Mutating a minibinder against the archaeal arsenical resistance operon repressor ArsR

Target, ArsR: MTVIPCSYDISSERLERVRELSRGDFKDVISIFKVLSDSTRLKILRMLEGDSLCVCVFVEVLGCRYSALSYHLKLLKEVGLIDCRREGNFLIYCLTGRGREVLKRIDEIEDLM

Starting binder, 88 residues: GGEEEMQEIIEDMAEAVKDGIKKKLPDDMIEQIIVYHKFKVIKVAKEHGLSKEILEKAIEEMKETVREVAKDSIPKETLEKIIDNAFN

A model of the two together, with the target as the first chain:
């Protein structure tokens, strides 16, 4: 049995450190990035930065169909960026602590551009 | 007129509930679709001065429309709870 050596010289200690770095599974962060890769969902997060809102405000401002906006809200809630509470007849949405931190990081990325 | 506008809202609600079911929205979000369209119907009835009897008939039509649209997708017990929460 012959192992073909790598053409690049690397110590076994460095190689093991590189292997350790590769062992992360990234599922959670990928889920967040997939949800953030949408113009409407980013706008929803921005609107919630100022206040807690019901779906009717998103419909009025963004002009999307109600069920499409509800789906966006479902996705944002599933990854923990927003939450909701009942107020009278309505669900009211707000940013979570995670949502505020993610939005802050988005601001920082935008500042680099 | 007003009654025709209410019928259009009921049809819009039916389509939104069907789409929400297709998108696997949770029960409370399906409920909110219904609540949103209920208040649109009430607003139209008020703006056009429609009688309580006409509004009540429209509300009952909304309930029956939701039952028809969702009967094969949402269990009956859950569906009646959604309707009760939306209209009561």
């Amino acid at each position: 049995m012959t192992v073909i050596p790598c053409s690049y010289d690397i110590s076994s200690e460095r190689l093991e450190r590189v292997r350790e770095l590769s062992r992360g599974d990234f599922k959670d962060v990928i889920s967040i990035f997939k949800v953030l890769s949408d113009s409407t969902r980013l706008k929803i997060l921005r609107m919630l930065e100022g206040d807690s809102l019901c779906v009717c405000v998103f419909v009025e401002v963004l002009g999307c169909r109600y069920s499409a906006l509800s789906y966006h809200l479902k996705l944002l809630k599933e990854v923990g960026l927003i939450d909701c509470r009942r107020e009278g007849n309505f669900l009211i949405y707000c940013l979570t602590g995670r949502g505020r931190e993610v939005l802050k990081r988005i601001d920082e990325i935008e500042d680099l551009m | 007129g007003g009654e025709e506008e209410m019928q259009e809202i009921i049809e819009d609600m039916a389509e939104a509930v069907k789409d929400g079911i297709k998108k696997k929205l949770p029960d409370d979000m399906i409920e909110q679709i219904i609540v949103y369209h209920k208040f649109k119907v009430i607003k139209v009835a008020k703006e056009h001065g429609l009688s309580k009897e006409i509004l009540e008939k429209a509300i009952e039509e909304m309930k029956e429309t939701v039952r028809e649209v969702a009967k094969d997708s949402i269990p009956k017990e859950t569906l009646e709870k959604i309707i009760d929460n939306a209209f009561n």

The site spans a helical patch of the target, including C56, Y66, S67 and S70, and a strand-and-loop patch around R86, N89, F90 and L91. The binder meets it mainly through helix 2, the preceding loop and the end of helix 1. All structures and binding changes here are computed by a model, not measured. Below, mutated positions belong to the binder, and their contact partners to the target.

1. What does K to D at position 23 do? This helix 1 lysine rests against Y71 and makes a backbone hydrogen bond to K74. Result: Predicted binding is stronger, and the variant becomes the current lead. The binder shifts, with D23 forming a salt bridge to R65 and a hydrogen bond to S67. Binder L25 and M29 gain contacts while D19 and K24 lose theirs. The new charge pairing probably helps.

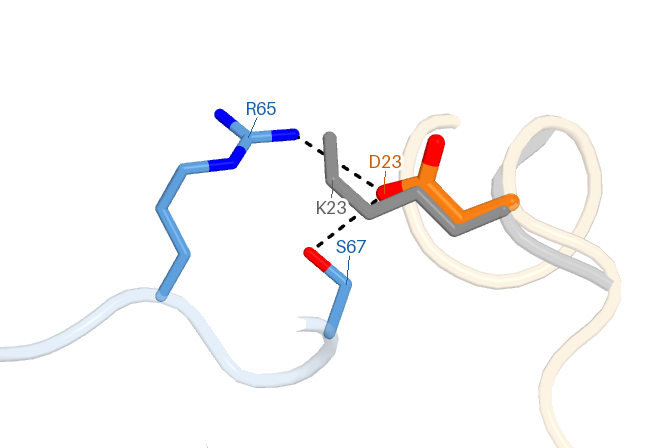
K to D at position 23, with the old binder laid onto the new pose, the old side chain gray, the new one orange, and target R65 and S67 blue. In every panel, a dashed line is a polar contact in that particular model; the description keeps to bonds found in a majority of the models.

2. How does D to E at position 28 fare? The aspartate, in helix 2, touches L91. Result: The prediction is essentially unchanged, so D28 stays. Glutamate keeps both the contact and the charge, and its extra length seems tolerated.

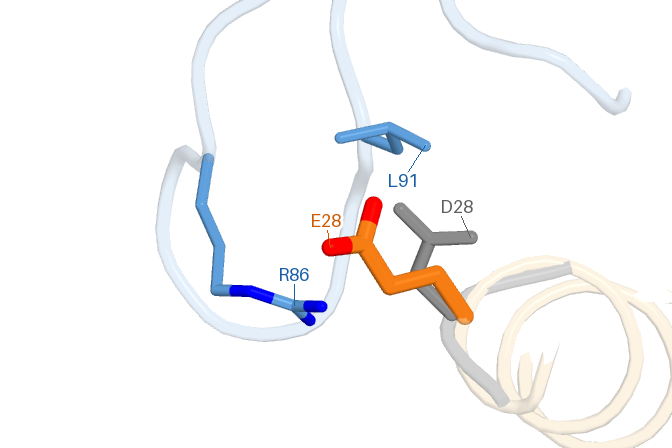
D to E at position 28, with target R86 and L91.

3. What about Q to F at position 32? This helix 2 glutamine sits against V55, F90 and L91 and hydrogen-bonds to the backbone of N89 and L91. Result: The mutation is computed to be unfavorable. The ring contacts V55, C56, V59 and Y66, which apparently cannot make up for the lost hydrogen bonds.

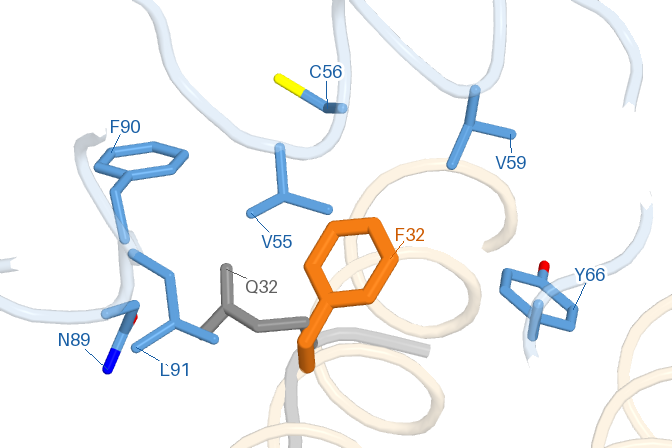
Q to F at position 32, with target V55, C56, V59, Y66 and N89 to L91.

4. What follows from M to N at position 29? The methionine extends from helix 2 to V55 and S70. Result: Predicted binding is far weaker. The model cannot place the binder reliably. A short, polar amide may be a poor substitute for a long, flexible hydrophobic chain.

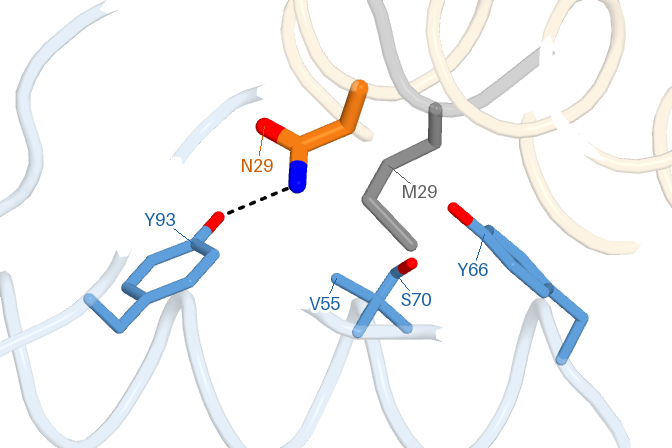
M to N at position 29, with target V55, Y66, S70 and Y93.

5. How do A to N at position 16 and E to D at position 31 act together? The helix 1 alanine has no consistent partner, and the helix 2 glutamate forms a salt bridge with R86. Result: The pair is expected to enhance affinity, and both join the current lead. Binder N16 reaches Y66, while D31 keeps the bridge with a shorter side chain. Either or both could be responsible.

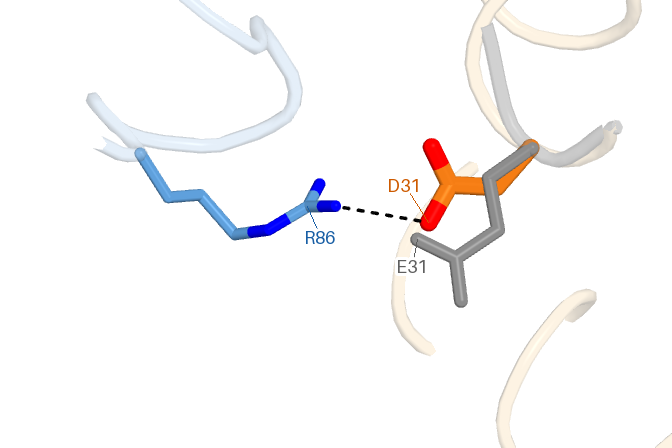
E to D at position 31, with target R86.

6. What happens with V to Y at position 35? This helix 2 valine lies against N89 and F90. Result: The variant comes out behind in the prediction. Tyrosine touches the same residues, but binder K38 loses its hydrogen bond to N89, perhaps because the ring crowds that loop.

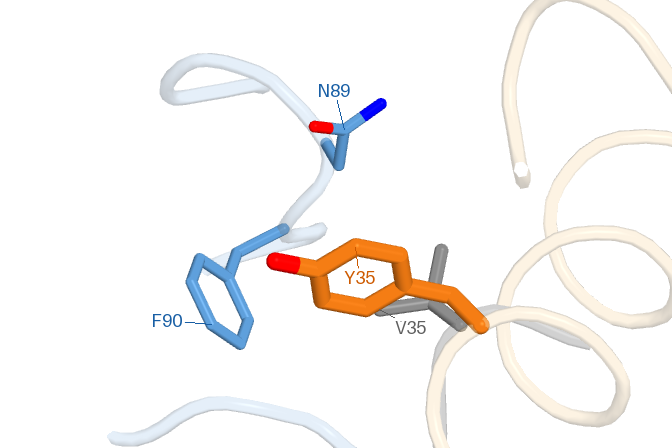
V to Y at position 35, with target N89 and F90.

7. Does L to I at position 25 matter? The leucine, in the loop before helix 2, contacts Y66 and S67. Result: Predicted binding is about level, and L25 is retained. Isoleucine touches S67 and S70, in what looks like an even trade.

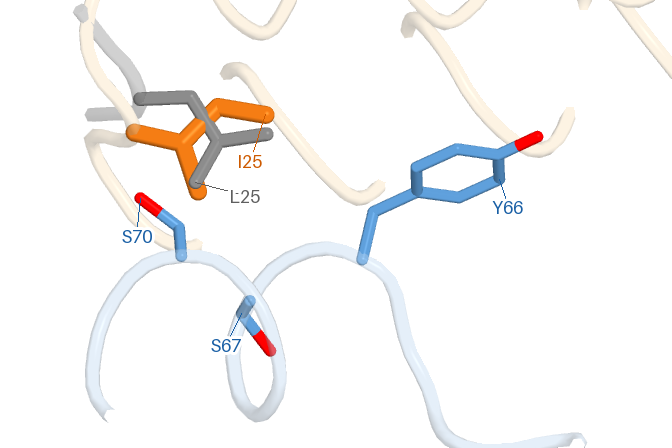
L to I at position 25, with target Y66, S67 and S70.

8. What does Q to S at position 32 do? The glutamine contacts V55, F90 and L91 and bonds to the backbone of N89 and L91. Result: The variant is much less likely to bind, by the model. Serine hydrogen-bonds to Y66 instead, and the binder shifts, separating its N16 from Y66 and its D23 from S67. Serine is probably too short to reproduce the glutamine's bonds.

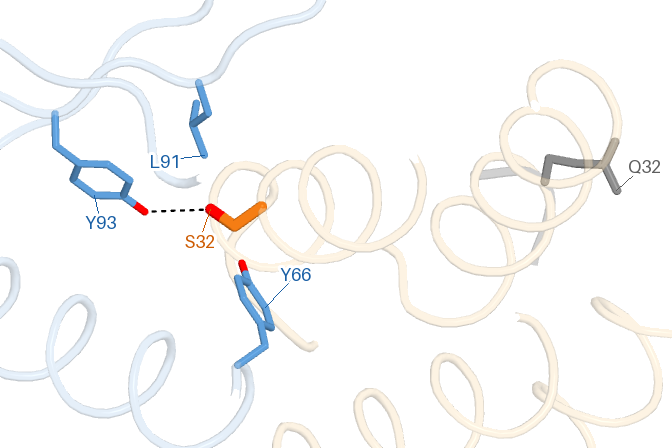
Q to S at position 32, with the old binder laid onto the new pose, beside target Y66, L91 and Y93.

9. How about D to I at position 28, where aspartate touches L91? Result: This is computed to be strongly unfavorable. Isoleucine still touches L91, so the contacts do not explain it. Since glutamate is tolerated, negative charge near target R86 may matter.

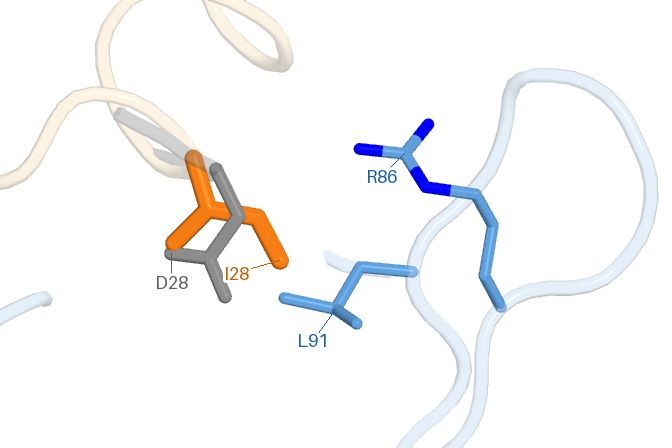
D to I at position 28, with target R86 and L91.

10. What comes of L to Y at position 25 with D to E at position 31? The leucine meets Y66 and S67, and the aspartate pairs with R86. Result: The variant falls far behind in the prediction, with no dependable binding arrangement. The ring may be too bulky for a spot that accepts leucine or isoleucine, though its effect is not isolated.

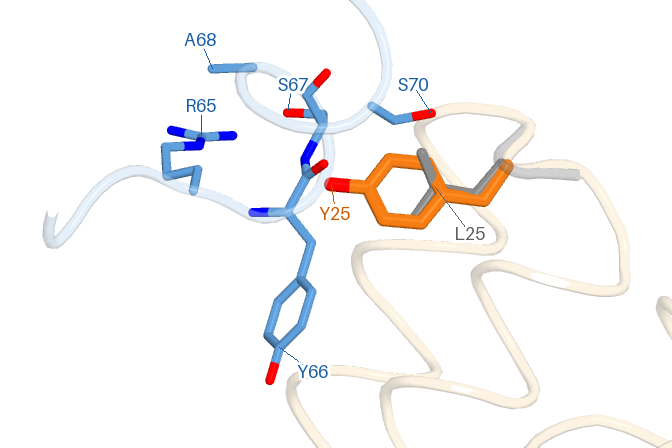
L to Y at position 25, with the variant laid onto the earlier pose, beside target R65 to A68 and S70.

11. What is the effect of N to E at position 85? This helix 4 asparagine makes a backbone hydrogen bond to N89. Result: The mutation is expected to reduce affinity. The bond survives, and the contacts offer no clear cause.

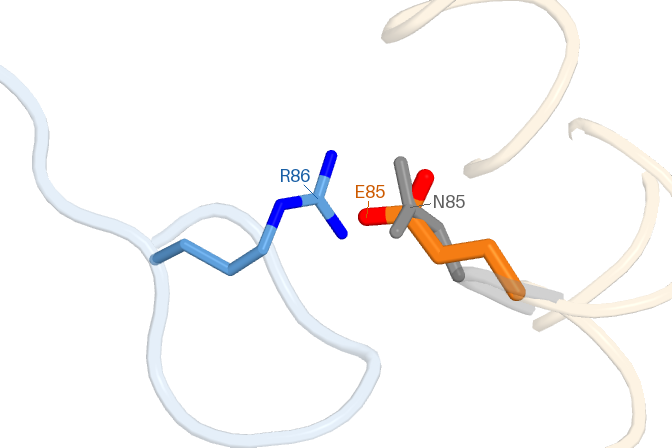
N to E at position 85, with target R86.

12. How does M to H at position 29 fare? The methionine lies against V55 and S70. Result: Predicted binding is much weaker. Histidine keeps S70 and adds a hydrogen bond to Y93, but loses V55. Together with the asparagine variant, this suggests that hydrophobic reach matters here.

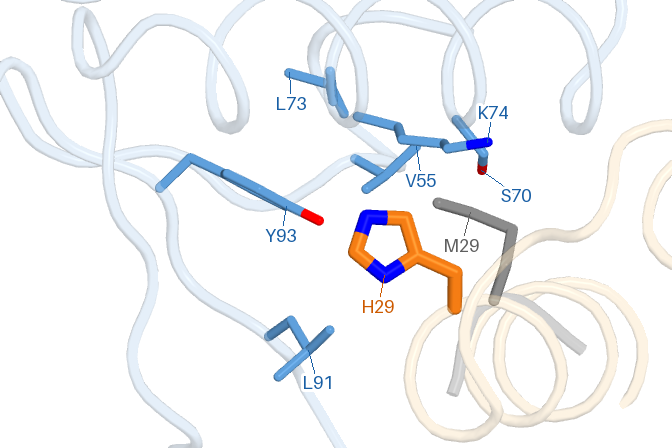
M to H at position 29, with target V55, S70, L73, K74, L91 and Y93.

13. What about V to I at position 35, where valine contacts N89 and F90? Result: A large loss of affinity is expected. Both contacts persist but, as with tyrosine, binder K38 loses its bond to N89. Space may be tight, although the contacts do not show why isoleucine costs more than tyrosine.

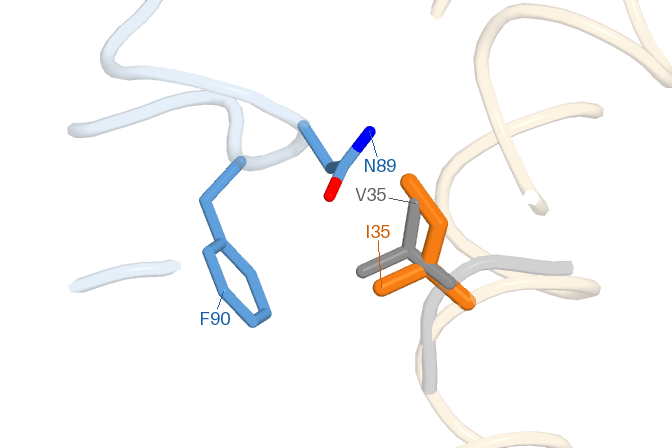
V to I at position 35, with target N89 and F90.

14. What do P to T at position 26 and Q to I at position 32 do together? The loop proline only grazes S70, while the glutamine contacts V55 and F90 and bonds to the backbone of N89 and L91. Result: The pair is computed to be highly unfavorable, and the binder's placement becomes uncertain. Isoleucine's side chain cannot hydrogen-bond, a likely cost, but removing proline could also loosen the loop.

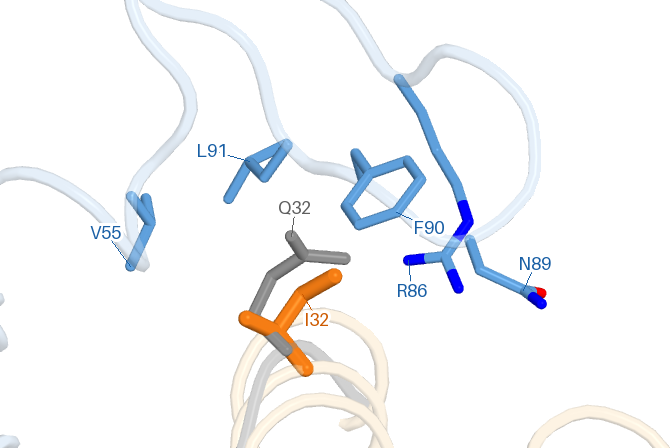
Q to I at position 32, with target V55, R86 and N89 to L91.

15. What if V to Y at position 35 accompanies K to Q at position 38? The valine touches N89 and F90, and the lysine, a helical turn later, hydrogen-bonds to N89. Result: By the model, binding is far less likely, and no reliable complex emerges. The drop exceeds that for tyrosine alone, suggesting that the lysine contributes, at least in this combination.

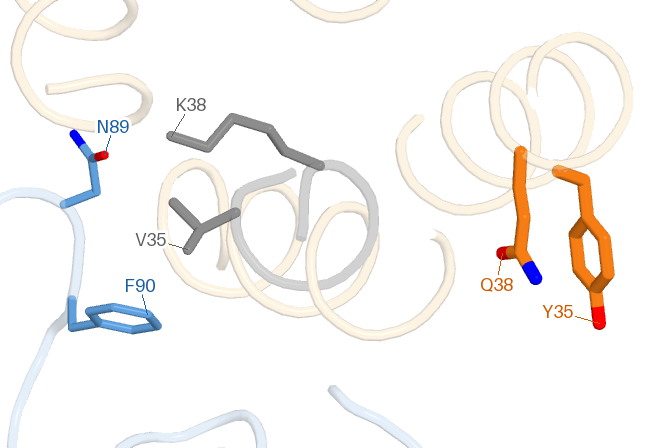
V to Y at position 35 and K to Q at position 38, with the variant laid onto the earlier pose, beside target N89 and F90.

16. What happens with I to M at position 33? This helix 2 isoleucine leans on Y66. Result: The prediction hardly moves, and I33 remains. Methionine also meets Y66, though binder N16 no longer does. Either hydrophobic side chain seems adequate.

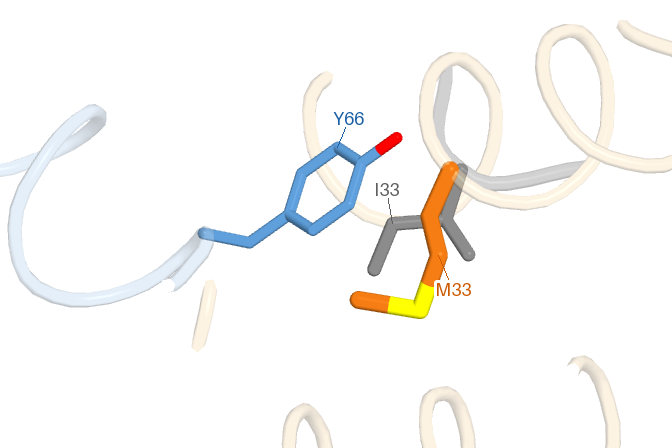
I to M at position 33, with target Y66.

17. How does Y to H at position 36 fare? The tyrosine, in helix 2, touches C56 and hydrogen-bonds to E60. Result: The variant comes out ahead in the prediction and becomes the current lead. Histidine fits against C56, V59 and E60 and hydrogen-bonds to both E60 and Y66. Binder H37 now reaches Y66, and binder K40 forms a salt bridge with E60. The smaller ring may let the helix settle closer.

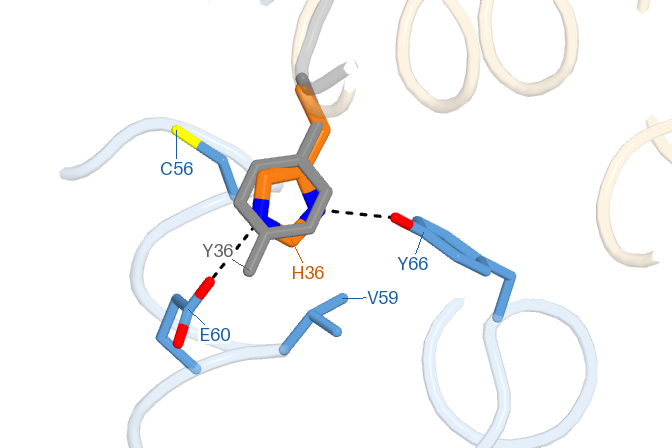
Y to H at position 36, with target C56, V59, E60 and Y66.

18. What follows from N to I at position 16 with D to E at position 31? The asparagine touches Y66, and the aspartate pairs with R86. Result: Predicted binding is weaker. Both contacts remain, but binder H36 loses its hold on V59 and E60. A small repositioning may be the cause, and neither mutation can be singled out.

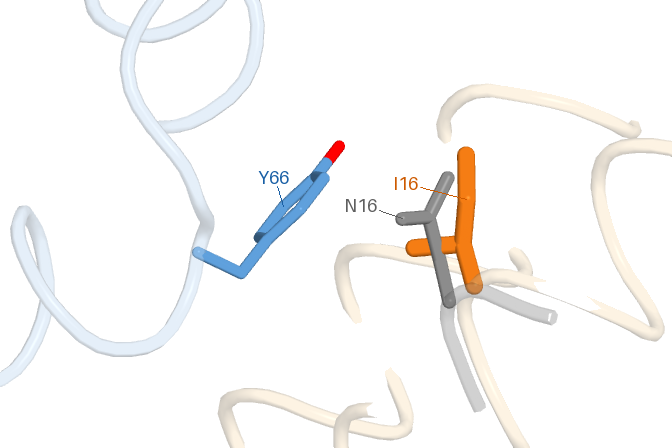
N to I at position 16, with target Y66.

The best design is variant 17, with far stronger predicted binding than the start. It carries K to D at position 23, A to N at position 16, E to D at position 31 and Y to H at position 36.

Final binder: GGEEEMQEIIEDMAENVKDGIKDKLPDDMIDQIIVHHKFKVIKVAKEHGLSKEILEKAIEEMKETVREVAKDSIPKETLEKIIDNAFN

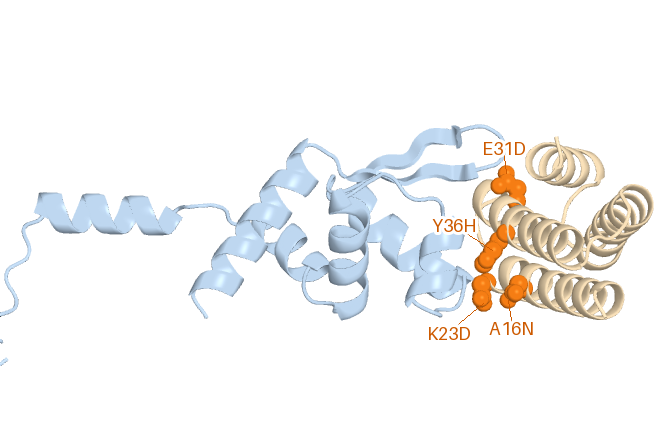
The final complex, with the target pale blue, the binder pale orange, and side chains that differ from the start as orange spheres.

What does this target want from a binder? The predictions favor an interface centered on helix 2: glutamine at position 32 to bond with the backbone of target N89 and L91, methionine at 29 to reach V55, a compact valine at 35 against N89 and F90, and histidine at 36 between E60 and Y66. Medium-sized hydrophobic side chains suit positions 25 and 33.

Around this core, the predictions favor acidic residues at binder positions 23, 28 and 31, with 23 facing target R65 and 31 facing R86, and they support keeping lysines at 38 and 40 beside N89 and E60. Binder N16 and D31 are supported only as a pair. They argue against enlarging position 35, putting a polar residue at 29, replacing the glutamine at 32, or placing isoleucine at 28 or glutamate at 85.